The target is a HEAT repeat domain-containing protein from Streptomycetaceae.

Target sequence: MPWRCIEAAGEPGDPDTLRAALHWFGLRRRGPLERLTPLAAHPDPTVRRELVRAVQGWSTPGVADLLDGLAADPHPDVREAVADVRAL

Starting nanobody (both chains numbered sequentially): QVQLQESGGGLVQAGGSLRLSCVASGRSISTDIMVWFRQAPGKERKFVAAIEGSDTYYAESVKGRFTISRDNAKNTVHLQMNSLKPEDTAVYYCHSEDEEYDEGYWGKGTQVTVSS

This is the structural model for those sequences.
Amino acid sequence: MPWRCIEAAGEPGDPDTLRAALHWFGLRRRGPLERLTPLAAHPDPTVRRELVRAVQGWSTPGVADLLDGLAADPHPDVREAVADVRAL
Amino acid sequence: QVQLQESGGGLVQAGGSLRLSCVASGRSISTDIMVWFRQAPGKERKFVAAIEGSDTYYAESVKGRFTISRDNAKNTVHLQMNSLKPEDTAVYYCHSEDEEYDEGYWGKGTQVTVSS
């Protein structure tokens, strides 16, 4: 699990490190949603966008609520990513 | 029990190339996520590149210039660094994530210095 990479990222978390960890969670189609949900508040929109892509297709409870919040994200790339994963 | 040792650092002029190696001992790293981080003086440790199996991921600042690869027969991960810039100057650390046992290990680092 690339979870230790997220912990190594610090606070609020280095964007490159977080995107790398989210990439691997997306490939595995599972991950610690409770630890990932706070990334919806990350200041870097590329991290929030990657969060949307990472949880695509997960059946974990809470993903729908997470995507609902990100559908209203102030950044258009994040909103577009939500629309893309929901069109599938 | 897993020990990681980086090598291949040094002084190089801007535009040059270096190849870093990270040799593991104690067990096979063939199923680990292997990661390179770097740390400039007075700065936080930052992600550079990662590999698991054939899947790779790069920091935006190094895409197209750096290539991560793995040689499972030698229990080794490499970082090929091309078109080096002064902002690449840092100590480079190798890191392994063992998915099966949920363990992580760090090397001691190797210094890369890029002069203008």

All structures here, and all verdicts on whether a swap helps or hurts binding, are computed rather than measured.

Round 1 tries Ser28→Asn/Tyr57→Glu in the nanobody's CDR1 and CDR2, and it ranks lower than the starting design. Neither version has a reliable placement on the target, so contacts cannot explain the drop. Trading an aromatic ring for an acid is the bigger chemical change, but either swap could be responsible.

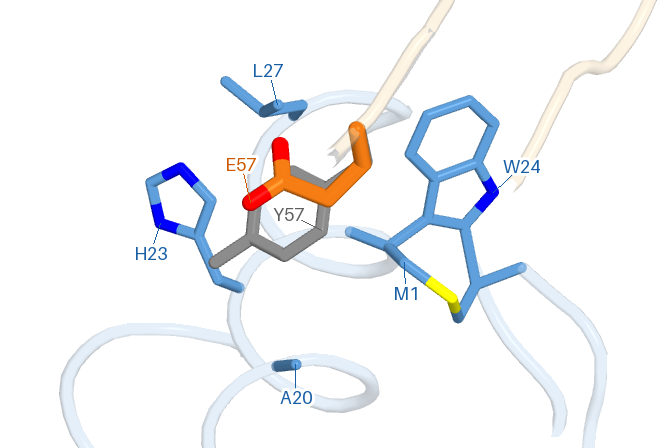
Tyr57→Glu, with the old binder laid onto the new pose, shows the old side chain in gray, the new in orange, and target Met1, Ala20, His23, Trp24 and Leu27 in blue. In every panel, a dashed line is a polar contact in that particular model; the text goes by what most predictions agree on, which may be fewer bonds.

In round 2, Tyr57→Phe/Glu99→Asp ranks about level with the start, which is kept. CDR2 retains its ring without the hydroxyl, and a CDR3 acid gets shorter. These conservative swaps seem tolerated together, though the binding mode stays uncertain.

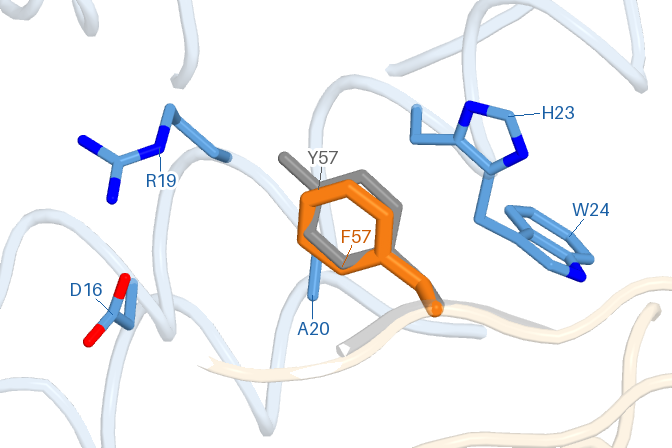
Tyr57→Phe beside target Asp16, Arg19, Ala20, His23 and Trp24.

Round 3 makes Tyr57→Asp alone, giving a poorer predicted binder than the start. There are no dependable contacts to read, but this time the loss belongs to position 57, where a short acid replaces a broad ring.

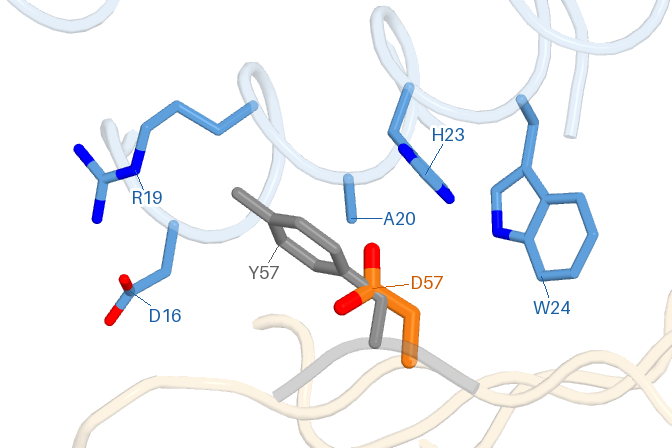
Tyr57→Asp with target Asp16, Arg19, Ala20, His23 and Trp24.

Round 4 introduces the opposite charge with Tyr57→Lys, and the predicted effect is negative. Since both charges do worse than tyrosine, losing the ring is a likelier cause than simple repulsion, although no trustworthy pose confirms it.

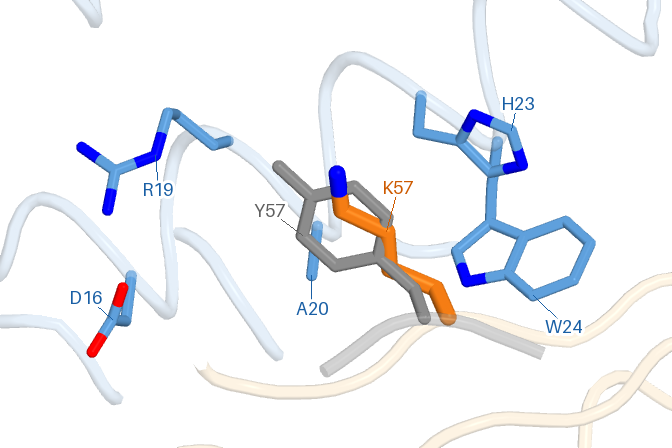
Tyr57→Lys near target Asp16, Arg19, Ala20, His23 and Trp24.

Tyr57→Asn/Glu103→Asp, in round 5, ranks lower than the start and leaves the placement unresolved. A neutral amide appears to be no substitute for the ring either, though the shortened CDR3 acid may contribute.

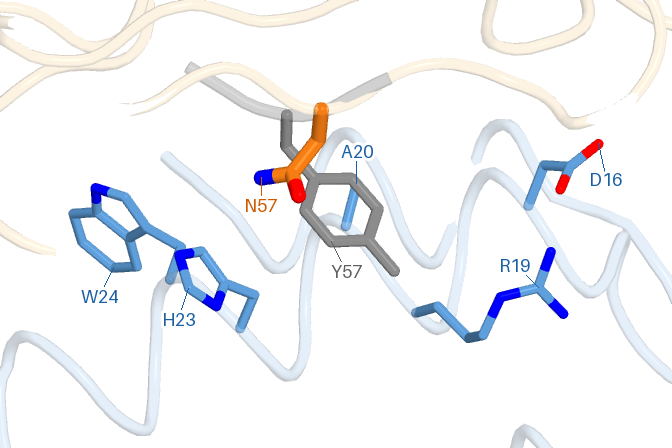
Tyr57→Asn alongside target Asp16, Arg19, Ala20, His23 and Trp24.

Round 6 moves along CDR2 with Ala59→Asn, a poorer predicted binder than the start. A methyl group becomes a larger polar amide, and the modelled complex is too uncertain to show why that hurts.

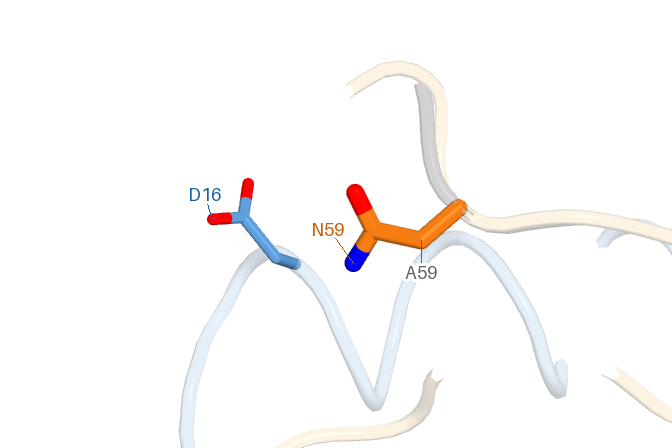
Ala59→Asn near target Asp16, with the old binder laid onto the new pose.

For round 7's Thr56→Gly/Ala59→Gly, the predicted effect is negative. Two glycines may make CDR2 too flexible, but that is an inference from general chemistry, with no settled interface behind it.

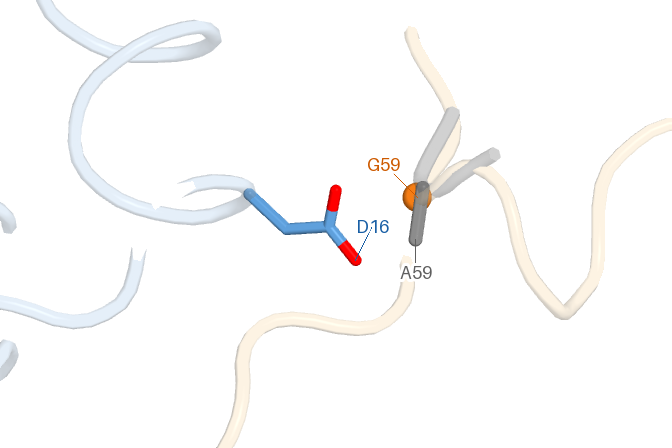
Ala59→Gly beside target Asp16.

Round 8, Val35→Ile/Glu103→Gln, ranks about the same as the start. Adding a carbon at the end of CDR1 and removing a charge from CDR3 produces no clear binding mode, and neither swap is kept.

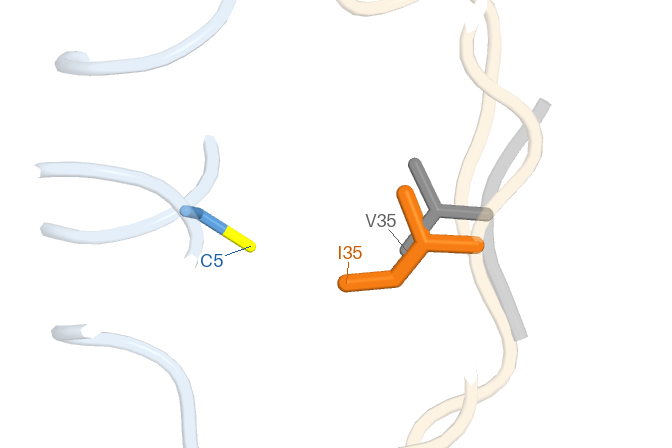
Val35→Ile with target Cys5.

Round 9 brings Ala50→Ser/Asp55→Leu, and the predicted effect is neutral. CDR2 gains a hydroxyl at one position and trades an acid for a hydrophobic side chain at another. The placement remains doubtful, and the start stays.

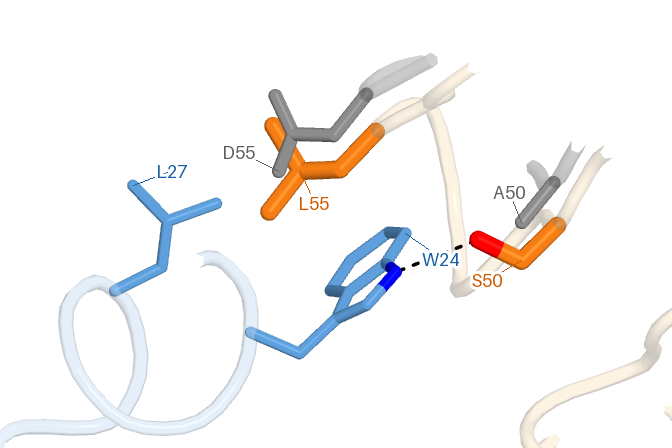
Ala50→Ser/Asp55→Leu near target Trp24 and Leu27.

In round 10, Ile33→Trp/Ile51→His ranks on a par with the start and is set aside. Rings replace branched side chains in CDR1 and CDR2, yet the nanobody still finds no definite position on the target.

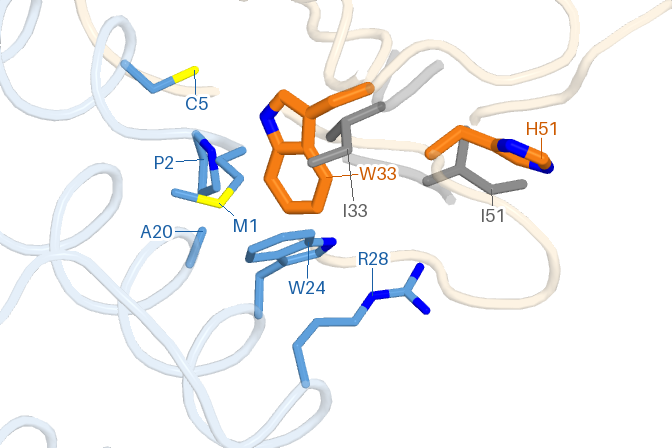
Ile33→Trp/Ile51→His among target Met1, Pro2, Cys5, Ala20, Trp24 and Arg28.

Round 11 pairs Ile51→Phe/Ala59→Lys and ranks lower. CDR2 takes on both bulk and positive charge, and without reliable contacts their effects cannot be separated. The starting sequence is still the best design so far.

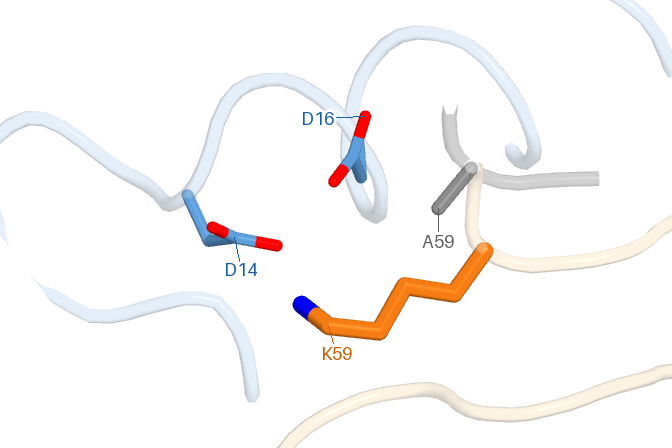
Ala59→Lys beside target Asp14 and Asp16.

Round 12 makes the single CDR1 swap Ile33→Leu, and the result is a better predicted binder. The nanobody now has a well-defined pose, with Leu33 resting against target Pro2 and Trp24. Leucine and isoleucine are equal in size and similarly hydrophobic, so shape is the likely explanation: moving the branch one carbon away from the backbone may let the side chain fit those two rings. Leu33 is carried forward.

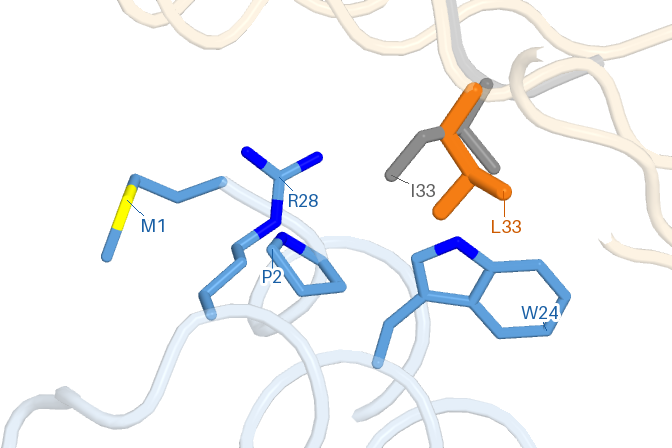
Ile33→Leu with target Met1, Pro2, Trp24 and Arg28.

Round 13 adds Tyr57→Asp/His95→Ile to that design, and the predicted effect is negative. Before the swaps, binder Tyr57 lies across Arg19, Ala20, His23 and Trp24 on a target helix, while His95 in CDR3 only grazes target Cys5. Afterward, the defined pose is gone. Aspartate probably cannot cover that helical face as a ring does, which agrees with round 3, though Ile95 may share the blame.

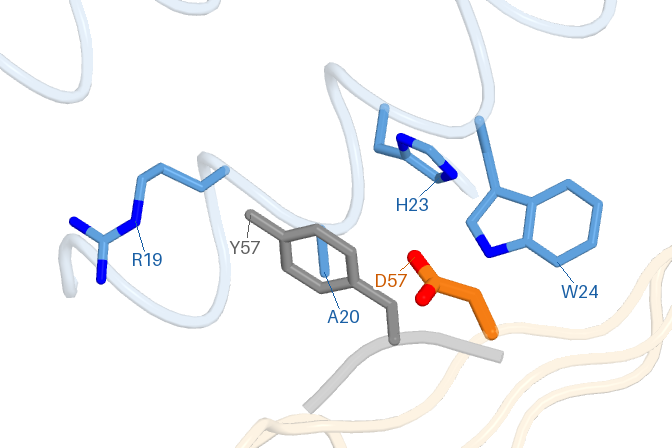
Tyr57→Asp beside target Arg19, Ala20, His23 and Trp24.

With Tyr57→Trp/Glu103→Tyr, round 14 ranks lower than the best design so far. The placement becomes uncertain even though position 57 remains aromatic. Tryptophan may be too large for the spot tyrosine occupies on the helix. Alternatively, binder Glu103, which just brushes target Arg4, may supply a useful negative charge nearby.

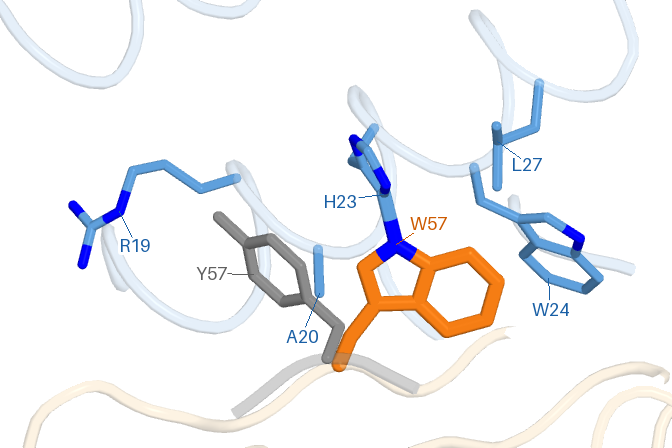
Tyr57→Trp with target Arg19, Ala20, His23, Trp24 and Leu27.

Round 15, Leu33→Ile/Gly104→Asp, gives a poorer predicted binder. Leu33 had been sitting against target Pro2 and Trp24, with CDR3's Gly104 at the fringe of target Arg4, and the variant has no dependable pose. Undoing round 12 could explain this by itself, so little can be concluded about Asp104.

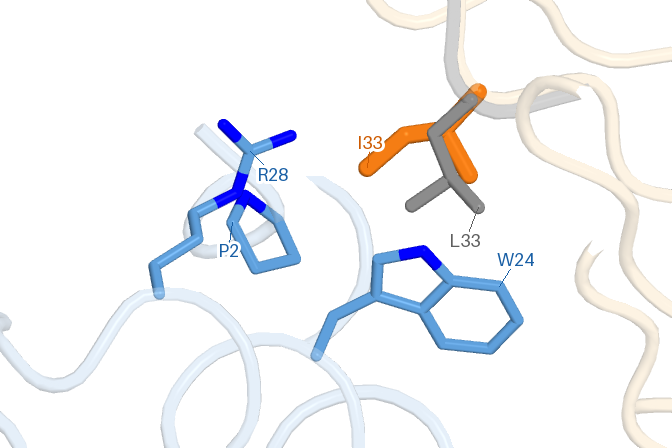
Leu33→Ile near target Pro2, Trp24 and Arg28.

Round 16 changes two CDR2 neighbours, Asp55→Glu/Thr56→Leu, and ranks higher. Binder Asp55 already hydrogen-bonds to target His23 and leans on Leu27. Glu55 keeps both interactions and also nestles against target His23 and Trp24, plausibly because its extra methylene gives it more reach. Position 56 makes only glancing contact with target Trp24, whether it is threonine or leucine.

Elsewhere, framework Lys46 gives up its salt bridge to target Asp14 and simply rests against it. The contacts point toward Glu55 as the source of the gain, but neither swap is tested alone. Both join the best design so far.

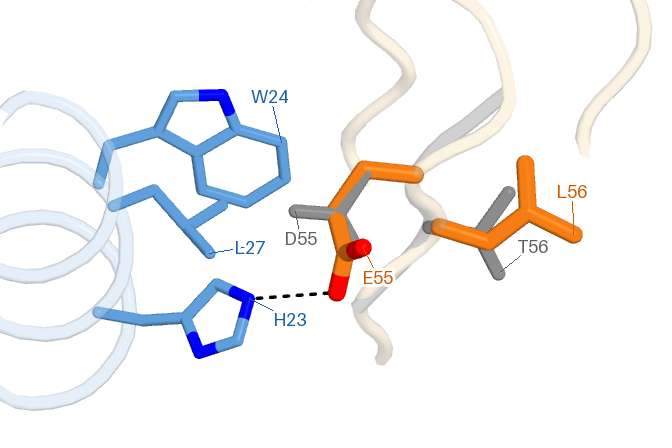
Asp55→Glu/Thr56→Leu alongside target His23, Trp24 and Leu27.

In round 17, the predicted effect of Leu33→Thr/Leu56→Thr is strongly negative. Both leucines had been next to target Trp24, Leu33 closely and Leu56 marginally, and the new complex is poorly defined. Threonine is smaller and more polar than leucine, and it branches next to the backbone as isoleucine does. Position 33 is the likelier culprit, since Thr56 was compatible with a clear pose in round 12.

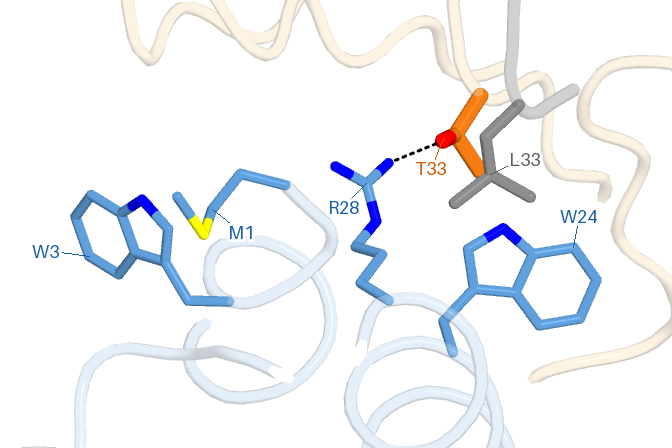
Leu33→Thr with target Met1, Trp3, Trp24 and Arg28.

Round 18 tries Glu97→Leu in CDR3, which ranks about even with the best design so far. Glu97 lies against target Arg4, forming a salt bridge with its side chain and a hydrogen bond to its backbone. Leucine loses both polar interactions but stays against Arg4 and adds contact with target Met1. The extra nonpolar contact may roughly repay what is lost. Glu97 is retained.

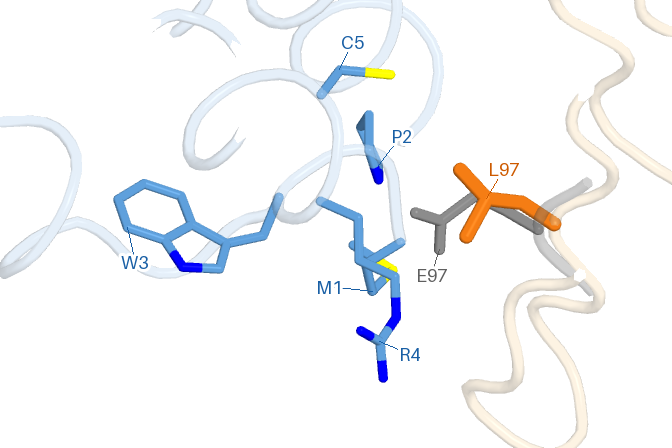
Glu97→Leu beside target Met1, Pro2, Trp3, Arg4 and Cys5.

Round 19 combines Ala59→Arg/Tyr101→Trp and yields a far better predicted binder. In CDR2, Ala59 merely sits against target Asp16, whereas Arg59 keeps that contact and forms salt bridges with both Asp14 and Asp16. Lysine here was part of a losing pair in round 11, so positive charge is no guarantee, although that design also carried Phe51 and lacked Leu33.

In CDR3, Tyr101 contacts target Pro2 and Arg28 and hydrogen-bonds to the latter. Trp101 loses that bond but still touches both residues, extends onto target Trp24 and Phe25, and gains a backbone hydrogen bond to Arg4. Its larger ring system seems to fill this aromatic patch more fully. Both swaps add plausible interactions, so the credit cannot be divided, and both are kept.

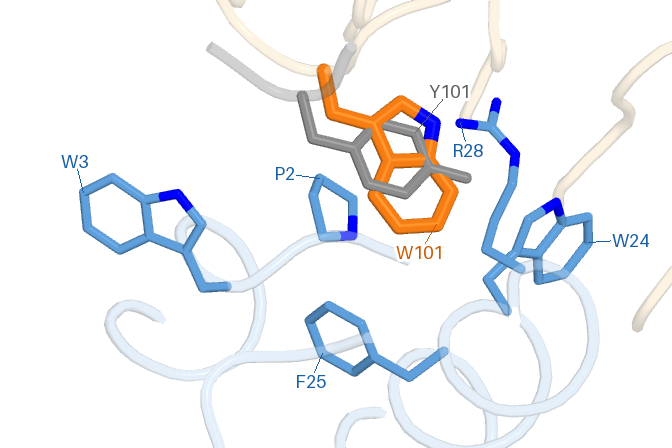
Tyr101→Trp among target Pro2, Trp3, Trp24, Phe25 and Arg28.

The best design overall carries Ile33→Leu/Asp55→Glu/Thr56→Leu/Ala59→Arg/Tyr101→Trp. It ranks far higher than the start and has a confidently modelled interface.

Final sequence: QVQLQESGGGLVQAGGSLRLSCVASGRSISTDLMVWFRQAPGKERKFVAAIEGSELYYRESVKGRFTISRDNAKNTVHLQMNSLKPEDTAVYYCHSEDEEWDEGYWGKGTQVTVSS

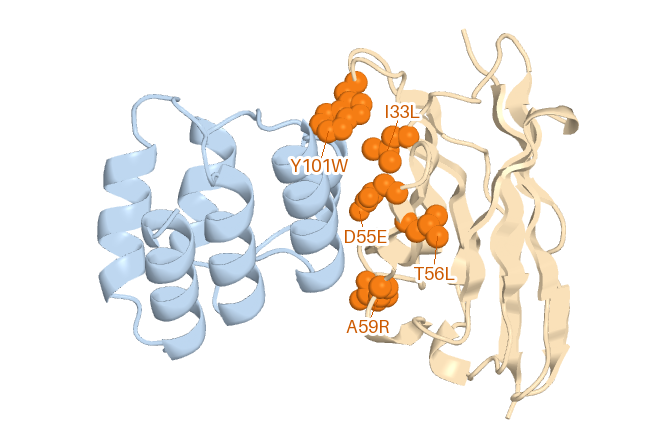
The whole final complex, with the target pale blue, the binder pale orange and the side chains that differ from the start as orange spheres.

The predictions favor a binder that surrounds target Trp24 and covers the nearby Met1 and Pro2. Leucine at binder position 33 is the one gain traced to a single swap. Position 57 suits a tyrosine-sized ring lying along the target helix, with phenylalanine apparently tolerated. The favored design also has a large aromatic at 101 and a glutamate at 55 that reaches target His23. The binder's unchanged Val35, Phe47 and Ala50 extend the nonpolar surface.

Around that core, the models favor matching charges. Binder Arg59 meets target Asp14 and Asp16, while binder Glu52, Glu97 and Glu100 pair with target Arg28, Arg4 and Arg30, respectively, though leucine serves about as well at 97.

The clearest things to avoid in the binder are charged residues at 57, asparagine at 59 and isoleucine at 33. Threonine at 33, asparagine or tryptophan at 57, and glycines at 56 and 59 also look unfavorable in the predictions, but that evidence comes only from paired swaps.